# Designing a helical minibinder against an Erysipelotrichaceae chemotaxis protein

The site on this target is a helical surface with mixed chemistry. Arginines flank a small hydrophobic patch at one end, while acidic side chains and an exposed phenylalanine occupy the other. A binder has to cover the nonpolar parts without leaving either set of charges buried and unpaired. The target is a chemotaxis protein from Erysipelotrichaceae, possibly just one domain of it, and the binder has 75 residues. All structures and outcomes here are model predictions, untested by experiment.

Target sequence: MATITTNKTKQVVMRNRIDVDGVPCKFQEYTINSDDPAKFNKSEWEADEAAKQLYKENRVAIRTAEAEFEDEVFALSEAMEAEKRRS

Starting binder: QSLEEEIEEFAEFALDVVEDILEEEEEDEEGERRRRRIRAFLALLEEARREFLRSGDRRAWRRFRRILFRELDAL

Predicted complex (target, then binder):
């Protein structure tokens, strides 16, 4: 007698674009997988070469915004971990 | 990334910002007030580093890091 089981998963992609005075500067992308939410992936990149200087001129504010988004990603990963444990 | 690595990453960033500020600072009353604020910030950072490495409380560190970013921006 065969036992049939399933393993349903989902993937969440969280993206952020950080603008300085309406000009795109920095991008963040995190990918969270439901089967292991604690080990999410991170990518980041500048909008273009000019954005490097824009980043330097506004580095504290941009790093603050980056950290705020990272906190949101972490909160989601923790929620997905908690949901996984209840199932 | 370990909590120690998160804390050190912030500390390195903050020190770079502080160094750039100090390089442009003048030797007047305004500069002296700013240097006092910088010293207070660095003391706060060191106290936070000791506390959160001892406690291991990552959530508390992240909440406090938002305060540190705000203070750094005000320098």

Initially, helix 1 of the binder lays Phe13 and Val17 against target Arg59 and Val60, and its Asp20 pairs with that arginine. Helix 3 adds nonpolar contacts around target Val60 and Arg63, and directs four arginines toward the acidic end. Each variant is compared with its parent, the best design so far. Substitutions are always in the binder, and since both chains have an Arg59 and an Arg63, the chain matters.

1. On this prediction, Arg65 to Tyr would make binding much weaker. Arg65 forms a salt bridge with target Asp71, and with tyrosine there the binder has no reliable placement. A rigid, neutral ring is probably a poor replacement for a flexible cation beside this acidic surface.

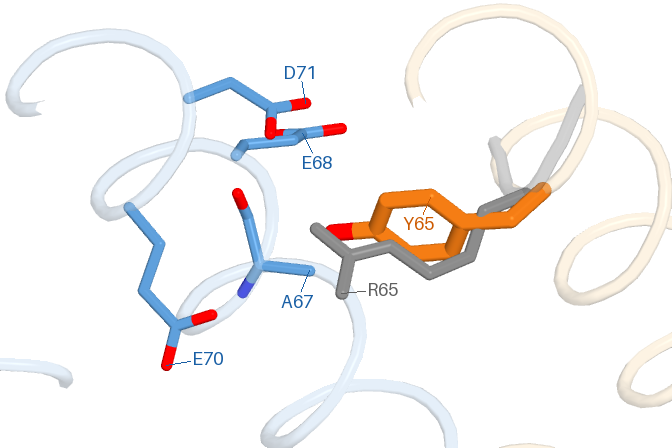
Arg65 to Tyr, overlaid on the parent's pose near target Glu70 and Asp71, with the old side chain gray, the new one orange and target residues blue. Only one of the repeated predictions is pictured each time, with dashes for its possible hydrogen bonds; the description keeps to bonds found in a majority of the models.

2. The predicted outcome for Val17 to Asp with Arg59 to Tyr is a large loss. In the parent, Val17 rests on target Arg59 and Val60, and binder Arg59 pairs with target Glu78. The variant does not dock convincingly. Putting a carboxylate on a nonpolar contact and removing a salt bridge could each be costly.

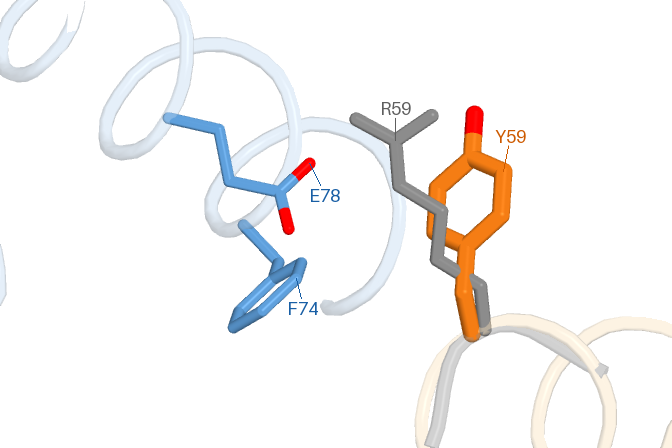
Binder Arg59 to Tyr, overlaid on the parent's pose near target Phe74 and Glu78.

3. When Arg58 to Gln and Phe69 to Leu are introduced, predicted binding improves. Arg58 has no steady partner, whereas Gln58 lies against target Phe74. Phe69 spans target Arg63, Thr64 and Ala67, but the smaller leucine keeps only Arg63, and binder Arg65 loses its bridge to target Asp71. The new contact or an easier fit at 69 may outweigh those losses, though the two cannot be separated. This variant becomes the parent.

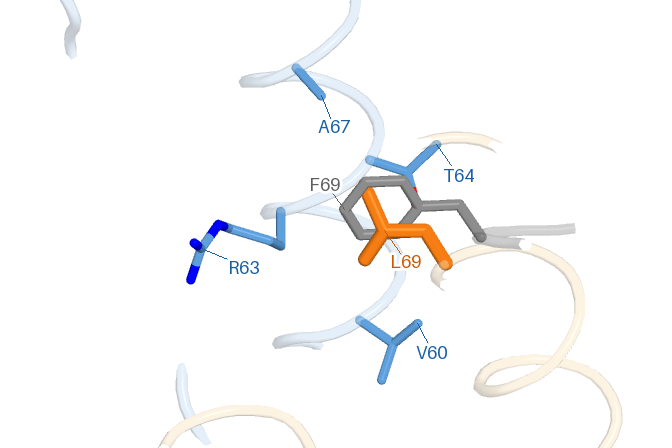
Phe69 to Leu, with target Val60, Arg63, Thr64 and Ala67.

4. Phe13 to Leu is predicted to make binding far weaker. The phenyl ring covers target Arg59, Val60 and Arg63, and leucine leaves the complex without a well-defined arrangement. Arginine side chains offer long aliphatic stems and flat tips, which a broad ring presumably covers better than a branched chain can.

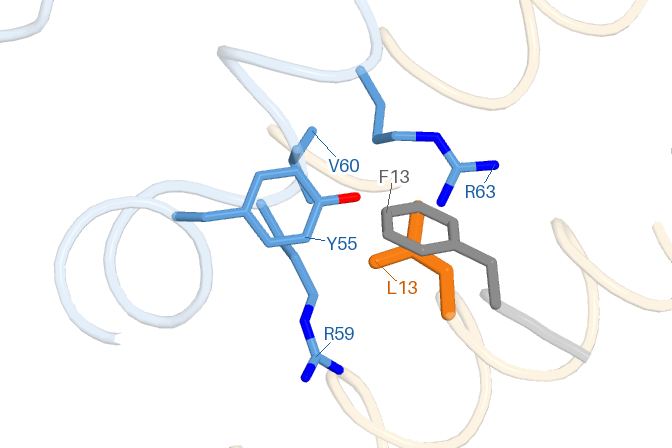
Phe13 to Leu, with target Tyr55, Arg59, Val60 and Arg63.

5. For Glu9 to Arg with Leu69 to Met, the computed result is a heavy loss. Both parent residues engage target Arg63, Glu9 through a salt bridge and Leu69 through packing. The variant has no dependable pose. Charge reversal beside that arginine is a plausible cause, although the methionine may also contribute.

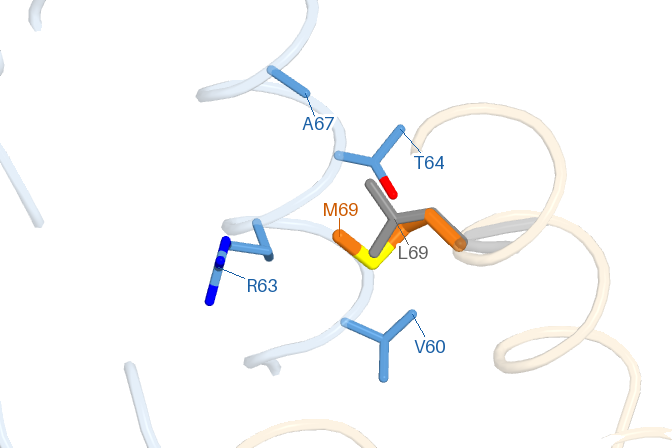
Leu69 to Met, overlaid on the parent's pose near target Val60, Arg63, Thr64 and Ala67.

6. With Arg62 to Tyr and Leu69 to Met, modelled binding declines sharply. In the parent, Arg62 bridges target Asp71 and Glu78 while lying against Phe74. Tyrosine could offer packing but cannot supply the charge, and no convincing complex emerges. Met69 is shared with the previous variant, so neither loss can be assigned to one substitution.

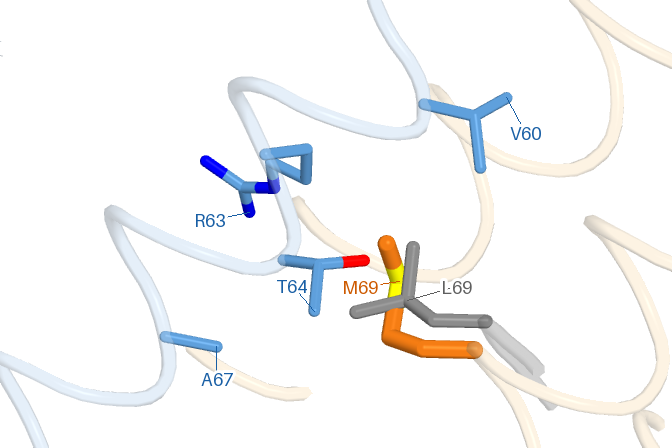
Leu69 to Met, with target Val60, Arg63, Thr64 and Ala67.

7. On this prediction, Phe13 to Met would weaken binding severely. The ring's contacts with target Arg59, Val60 and Arg63 give way to an uncertain pose. Methionine is nonpolar and adaptable, so hydrophobicity alone seems insufficient at this position.

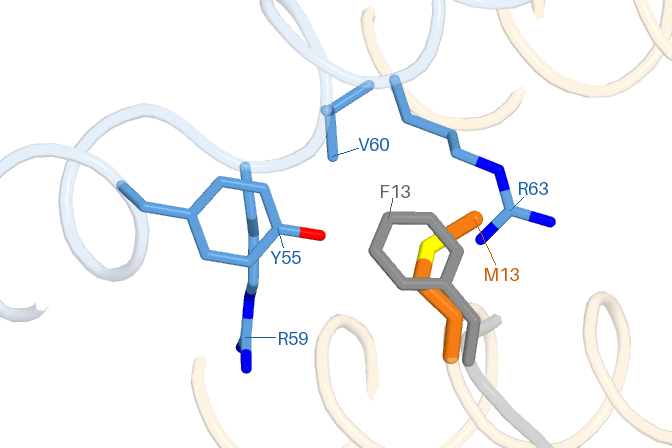
Phe13 to Met, overlaid on the parent's pose near target Tyr55, Arg59, Val60 and Arg63.

8. The predicted outcome for Phe13 to His is a large loss. The binder no longer settles reliably on the patch that phenylalanine covers. Histidine is aromatic, but probably too small and polar to shield target Val60 and the neighboring arginine stems.

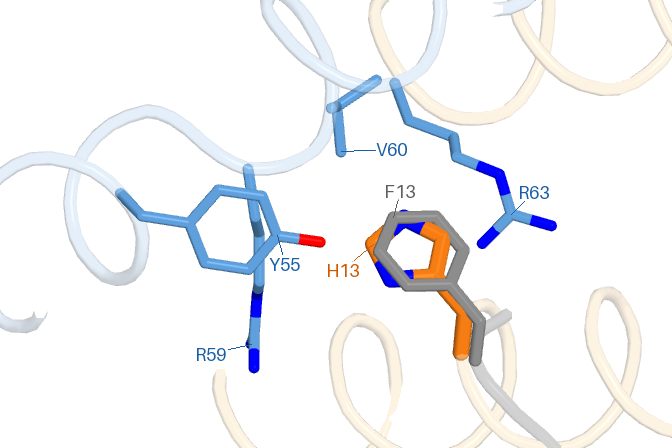
Phe13 to His, overlaid on the parent's pose near target Tyr55, Arg59, Val60 and Arg63.

9. When Glu9 to Lys and Val17 to Thr are introduced, predicted binding falls steeply. Lys9 has no steady partner where glutamate pairs with target Arg63. Thr17 keeps valine's contact with target Arg59 but loses Val60. A cation near the arginine and a hydroxyl at the edge of the nonpolar patch are both possible culprits.

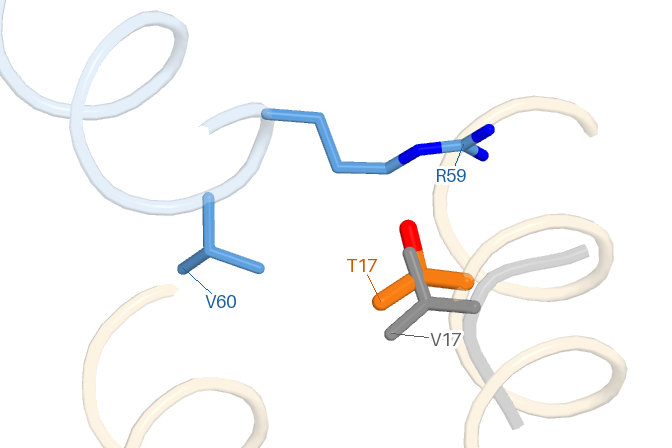
Val17 to Thr, with target Arg59 and Val60.

10. Phe13 to Trp is predicted to make binding stronger. The indole retains the contacts with target Arg59, Val60 and Arg63 and adds a hydrogen bond to Tyr55. A larger nonpolar face carrying its own donor would explain why it does better than phenylalanine, while leucine, methionine and histidine do worse. The gain comes even though binder Val17 loses target Val60 and binder Glu6 approaches the like charge of target Glu70. Trp13 is carried forward.

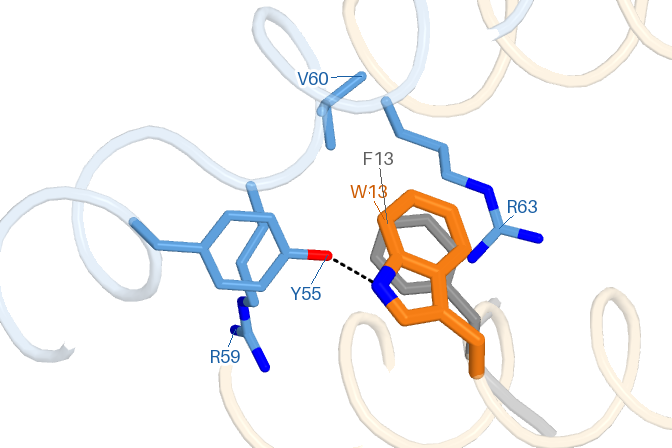
Phe13 to Trp, with target Tyr55, Arg59, Val60 and Arg63.

11. For Asp16 to Ser, the computed result is a loss. Either residue only grazes target Arg59, and binder Asp20 actually gains packing against it, so the contacts do not explain the decline. Aspartate may offer longer-range attraction to the arginine.

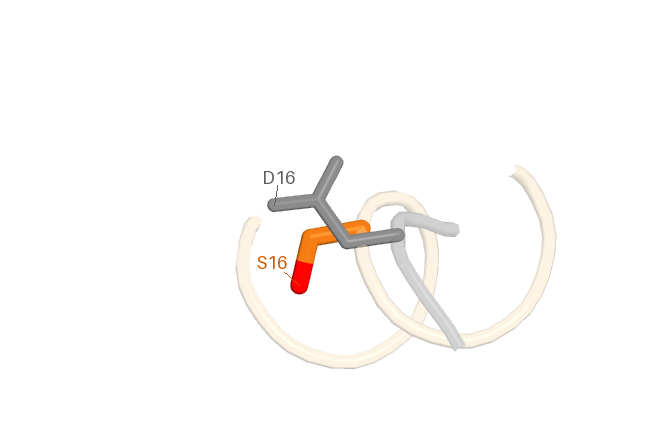
Asp16 to Ser, with no target residue near enough to be drawn.

12. With Glu9 to Asp, Ala11 to Ile and Arg66 to Asn, modelled binding improves. The shorter Asp9 gives up the bridge to target Arg63, and position 11 has no steady target contact before or after. Asn66 replaces salt bridges to target Glu68 and Asp71 with a hydrogen bond to Asp71. Meanwhile binder Phe10 comes to rest on target Arg63, and binder Arg65 meets Ala67 and regains its bridge to Asp71. This rearrangement may account for the gain, but no single substitution can be credited. All three enter the parent.

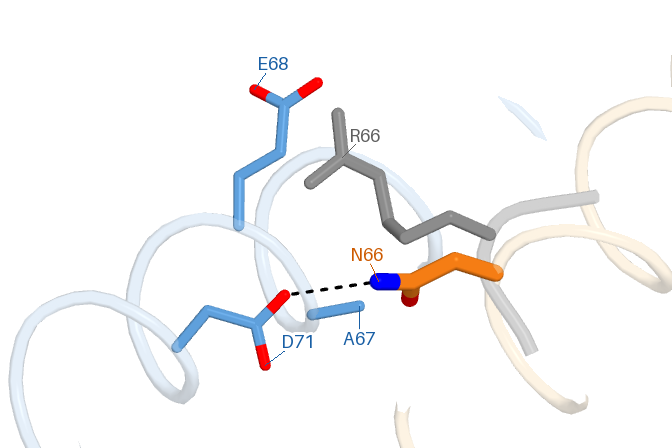
Arg66 to Asn, with target Ala67, Glu68 and Asp71.

13. On this prediction, Phe10 to Tyr, Asn66 to Tyr and Leu72 to Gly together would make binding much weaker. Tyr66 keeps the hydrogen bond to target Asp71, packs against Ala67, Glu68 and Asp71, and bonds to the backbone of the first two. However, Tyr10 largely withdraws from target Arg63, and Gly72 abandons leucine's contact with Val60. Binder Gln58 loses target Phe74 and binder Arg62 loses Asp71, while new contacts appear with target Phe40 and Lys42. The added contacts apparently cannot repay the lost packing, and glycine may also loosen helix 3.

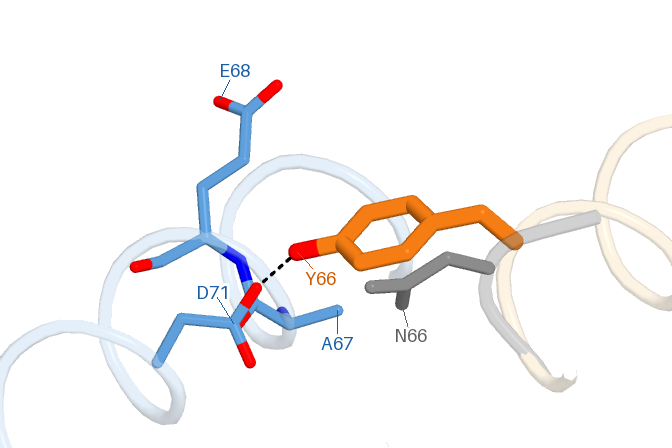
Asn66 to Tyr, with target Ala67, Glu68 and Asp71.

14. The predicted outcome for Leu69 to Arg is a severe loss. Leucine packs against target Arg63, and its replacement leaves no credible docked structure. The likely problem is a positive charge placed against another, where a nonpolar contact used to be.

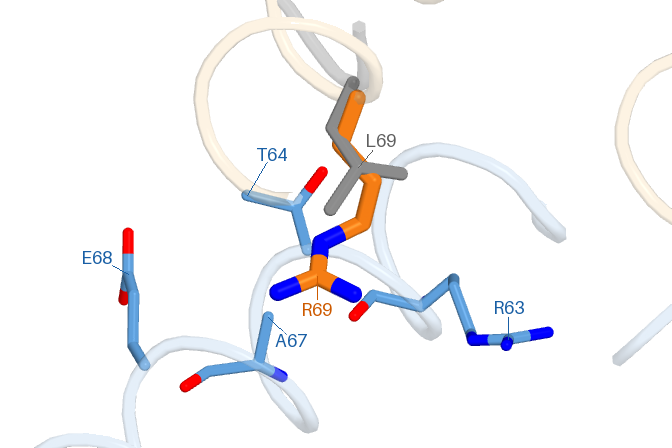
Leu69 to Arg, overlaid on the parent's pose near target Arg63, Thr64, Ala67 and Glu68.

15. When Phe10 to Gln, Arg59 to Lys and Leu69 to Gln are introduced, predicted binding declines greatly. Two nonpolar side chains that rest on target Arg63 become amides, and the binder's orientation becomes uncertain. Lysine preserves the charge that binder Arg59 presents to target Glu78, so the lost packing is the likelier explanation, though it is not isolated.

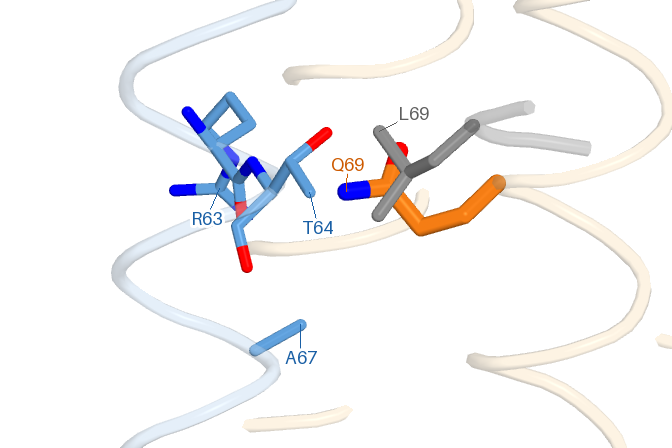
Leu69 to Gln, with target Arg63, Thr64 and Ala67.

16. Asp57 to Ser with binder Arg63 to Glu is predicted to make binding essentially no different. Neither the loop position 57 nor the helical position 63 contacts the target steadily, before or after, which probably explains the tolerance. Binder Arg65 moves near the like charge of target Arg63 without evident cost. The parent is retained.

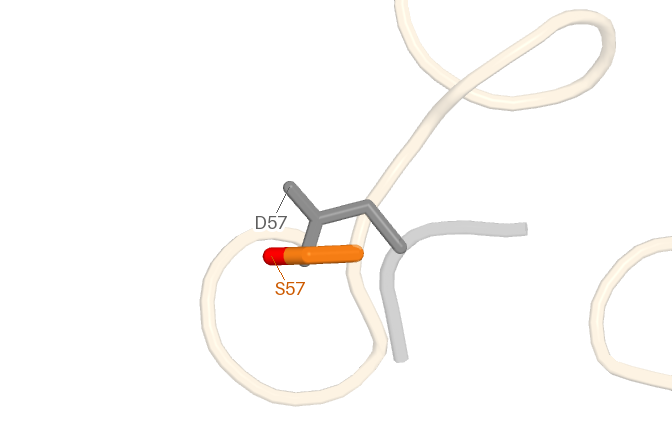
Asp57 to Ser, with no target residue within drawing range.

17. For Arg59 to Ile, Leu69 to Glu and Leu72 to Val, the computed result is a large loss. These alter the residues that meet target Glu78, Arg63 and Val60, respectively, and no trustworthy pose remains. Glu69 might have paired with the arginine, but any such benefit fails to rescue a combination that removes a salt bridge and reduces nonpolar surface.

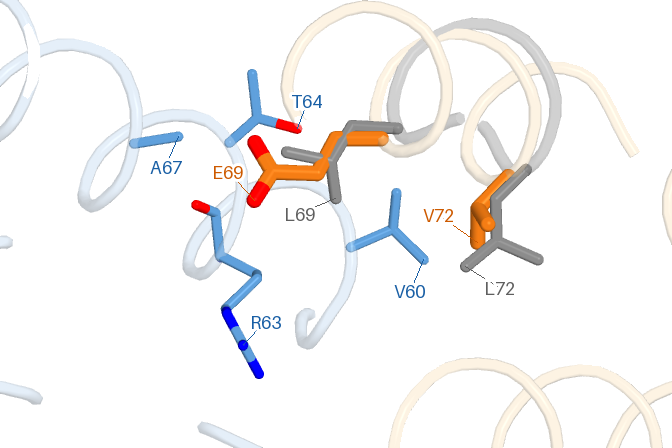
Leu69 to Glu and Leu72 to Val, overlaid on the parent's pose near target Val60, Arg63, Thr64 and Ala67.

18. With Asn66 to Tyr and Leu72 to Ala, modelled binding holds about steady. Tyr66 again extends asparagine's single contact across target Ala67, Glu68 and Asp71, while Ala72 only brushes Val60. Binder Leu69 gains target Thr64, but binder Gln58 and Arg62 again lose Phe74 and Asp71, respectively. Gains and losses seem to cancel, and the parent stays. Since Tyr66 makes the same contacts in variant 13, the steep decline there more likely reflects Tyr10, Gly72 or both.

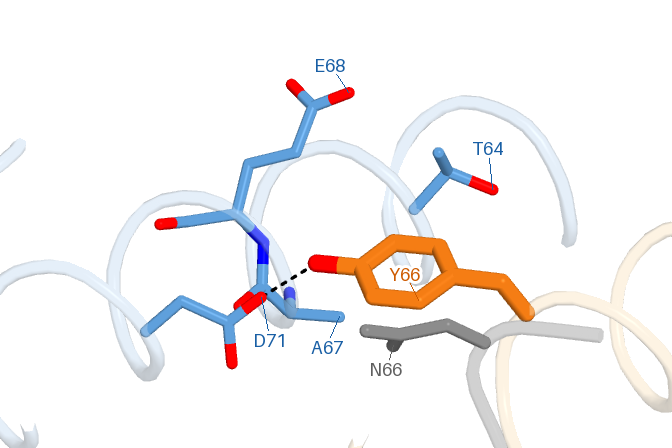
Asn66 to Tyr, with target Thr64, Ala67, Glu68 and Asp71.

The best design overall is variant 12, which has a confidently modelled interface and is predicted to bind far better than the starting binder. It carries Glu9 to Asp, Ala11 to Ile, Phe13 to Trp, Arg58 to Gln, Arg66 to Asn and Phe69 to Leu.

Final binder: QSLEEEIEDFIEWALDVVEDILEEEEEDEEGERRRRRIRAFLALLEEARREFLRSGDQRAWRRFRNILLRELDAL

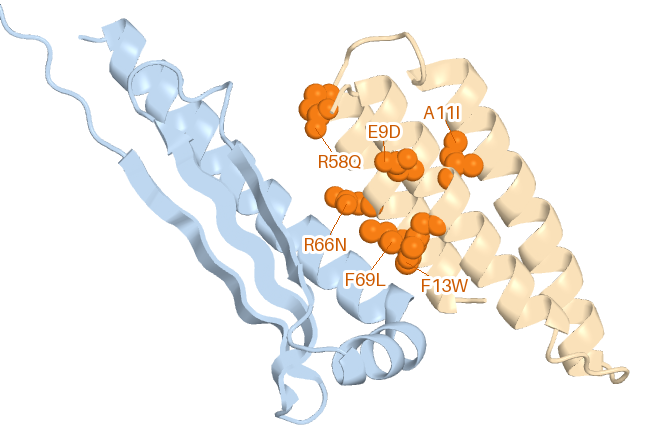
The whole final complex, with the target pale blue, the binder pale orange and side chains that differ from the start as orange spheres.

At the arginine end of the site, the predictions favor a large aromatic residue at binder position 13, preferably tryptophan, which covers target Arg59, Val60 and Arg63 and bonds to Tyr55. Around it they favor nonpolar side chains, with Phe10 and Leu69 on target Arg63, Val17 on Arg59 and Leu72 on Val60. Binder Asp16 and Asp20 supply negative charge near target Arg59.

At the acidic end, the favored design keeps binder Arg59, Arg62 and Arg65 facing target Glu78, Asp71 and Glu70. Neutral side chains fit between them, with Gln58 on target Phe74 and Asn66 bonded to Asp71.

The clearest things to avoid, on these predictions, are a smaller residue at 13, arginine at 69, tyrosine at 65 and serine at 16. Cations at 9, polar residues at 10 or 17, methionine at 69 and glycine at 72 are also suspect, though each appears only alongside other substitutions.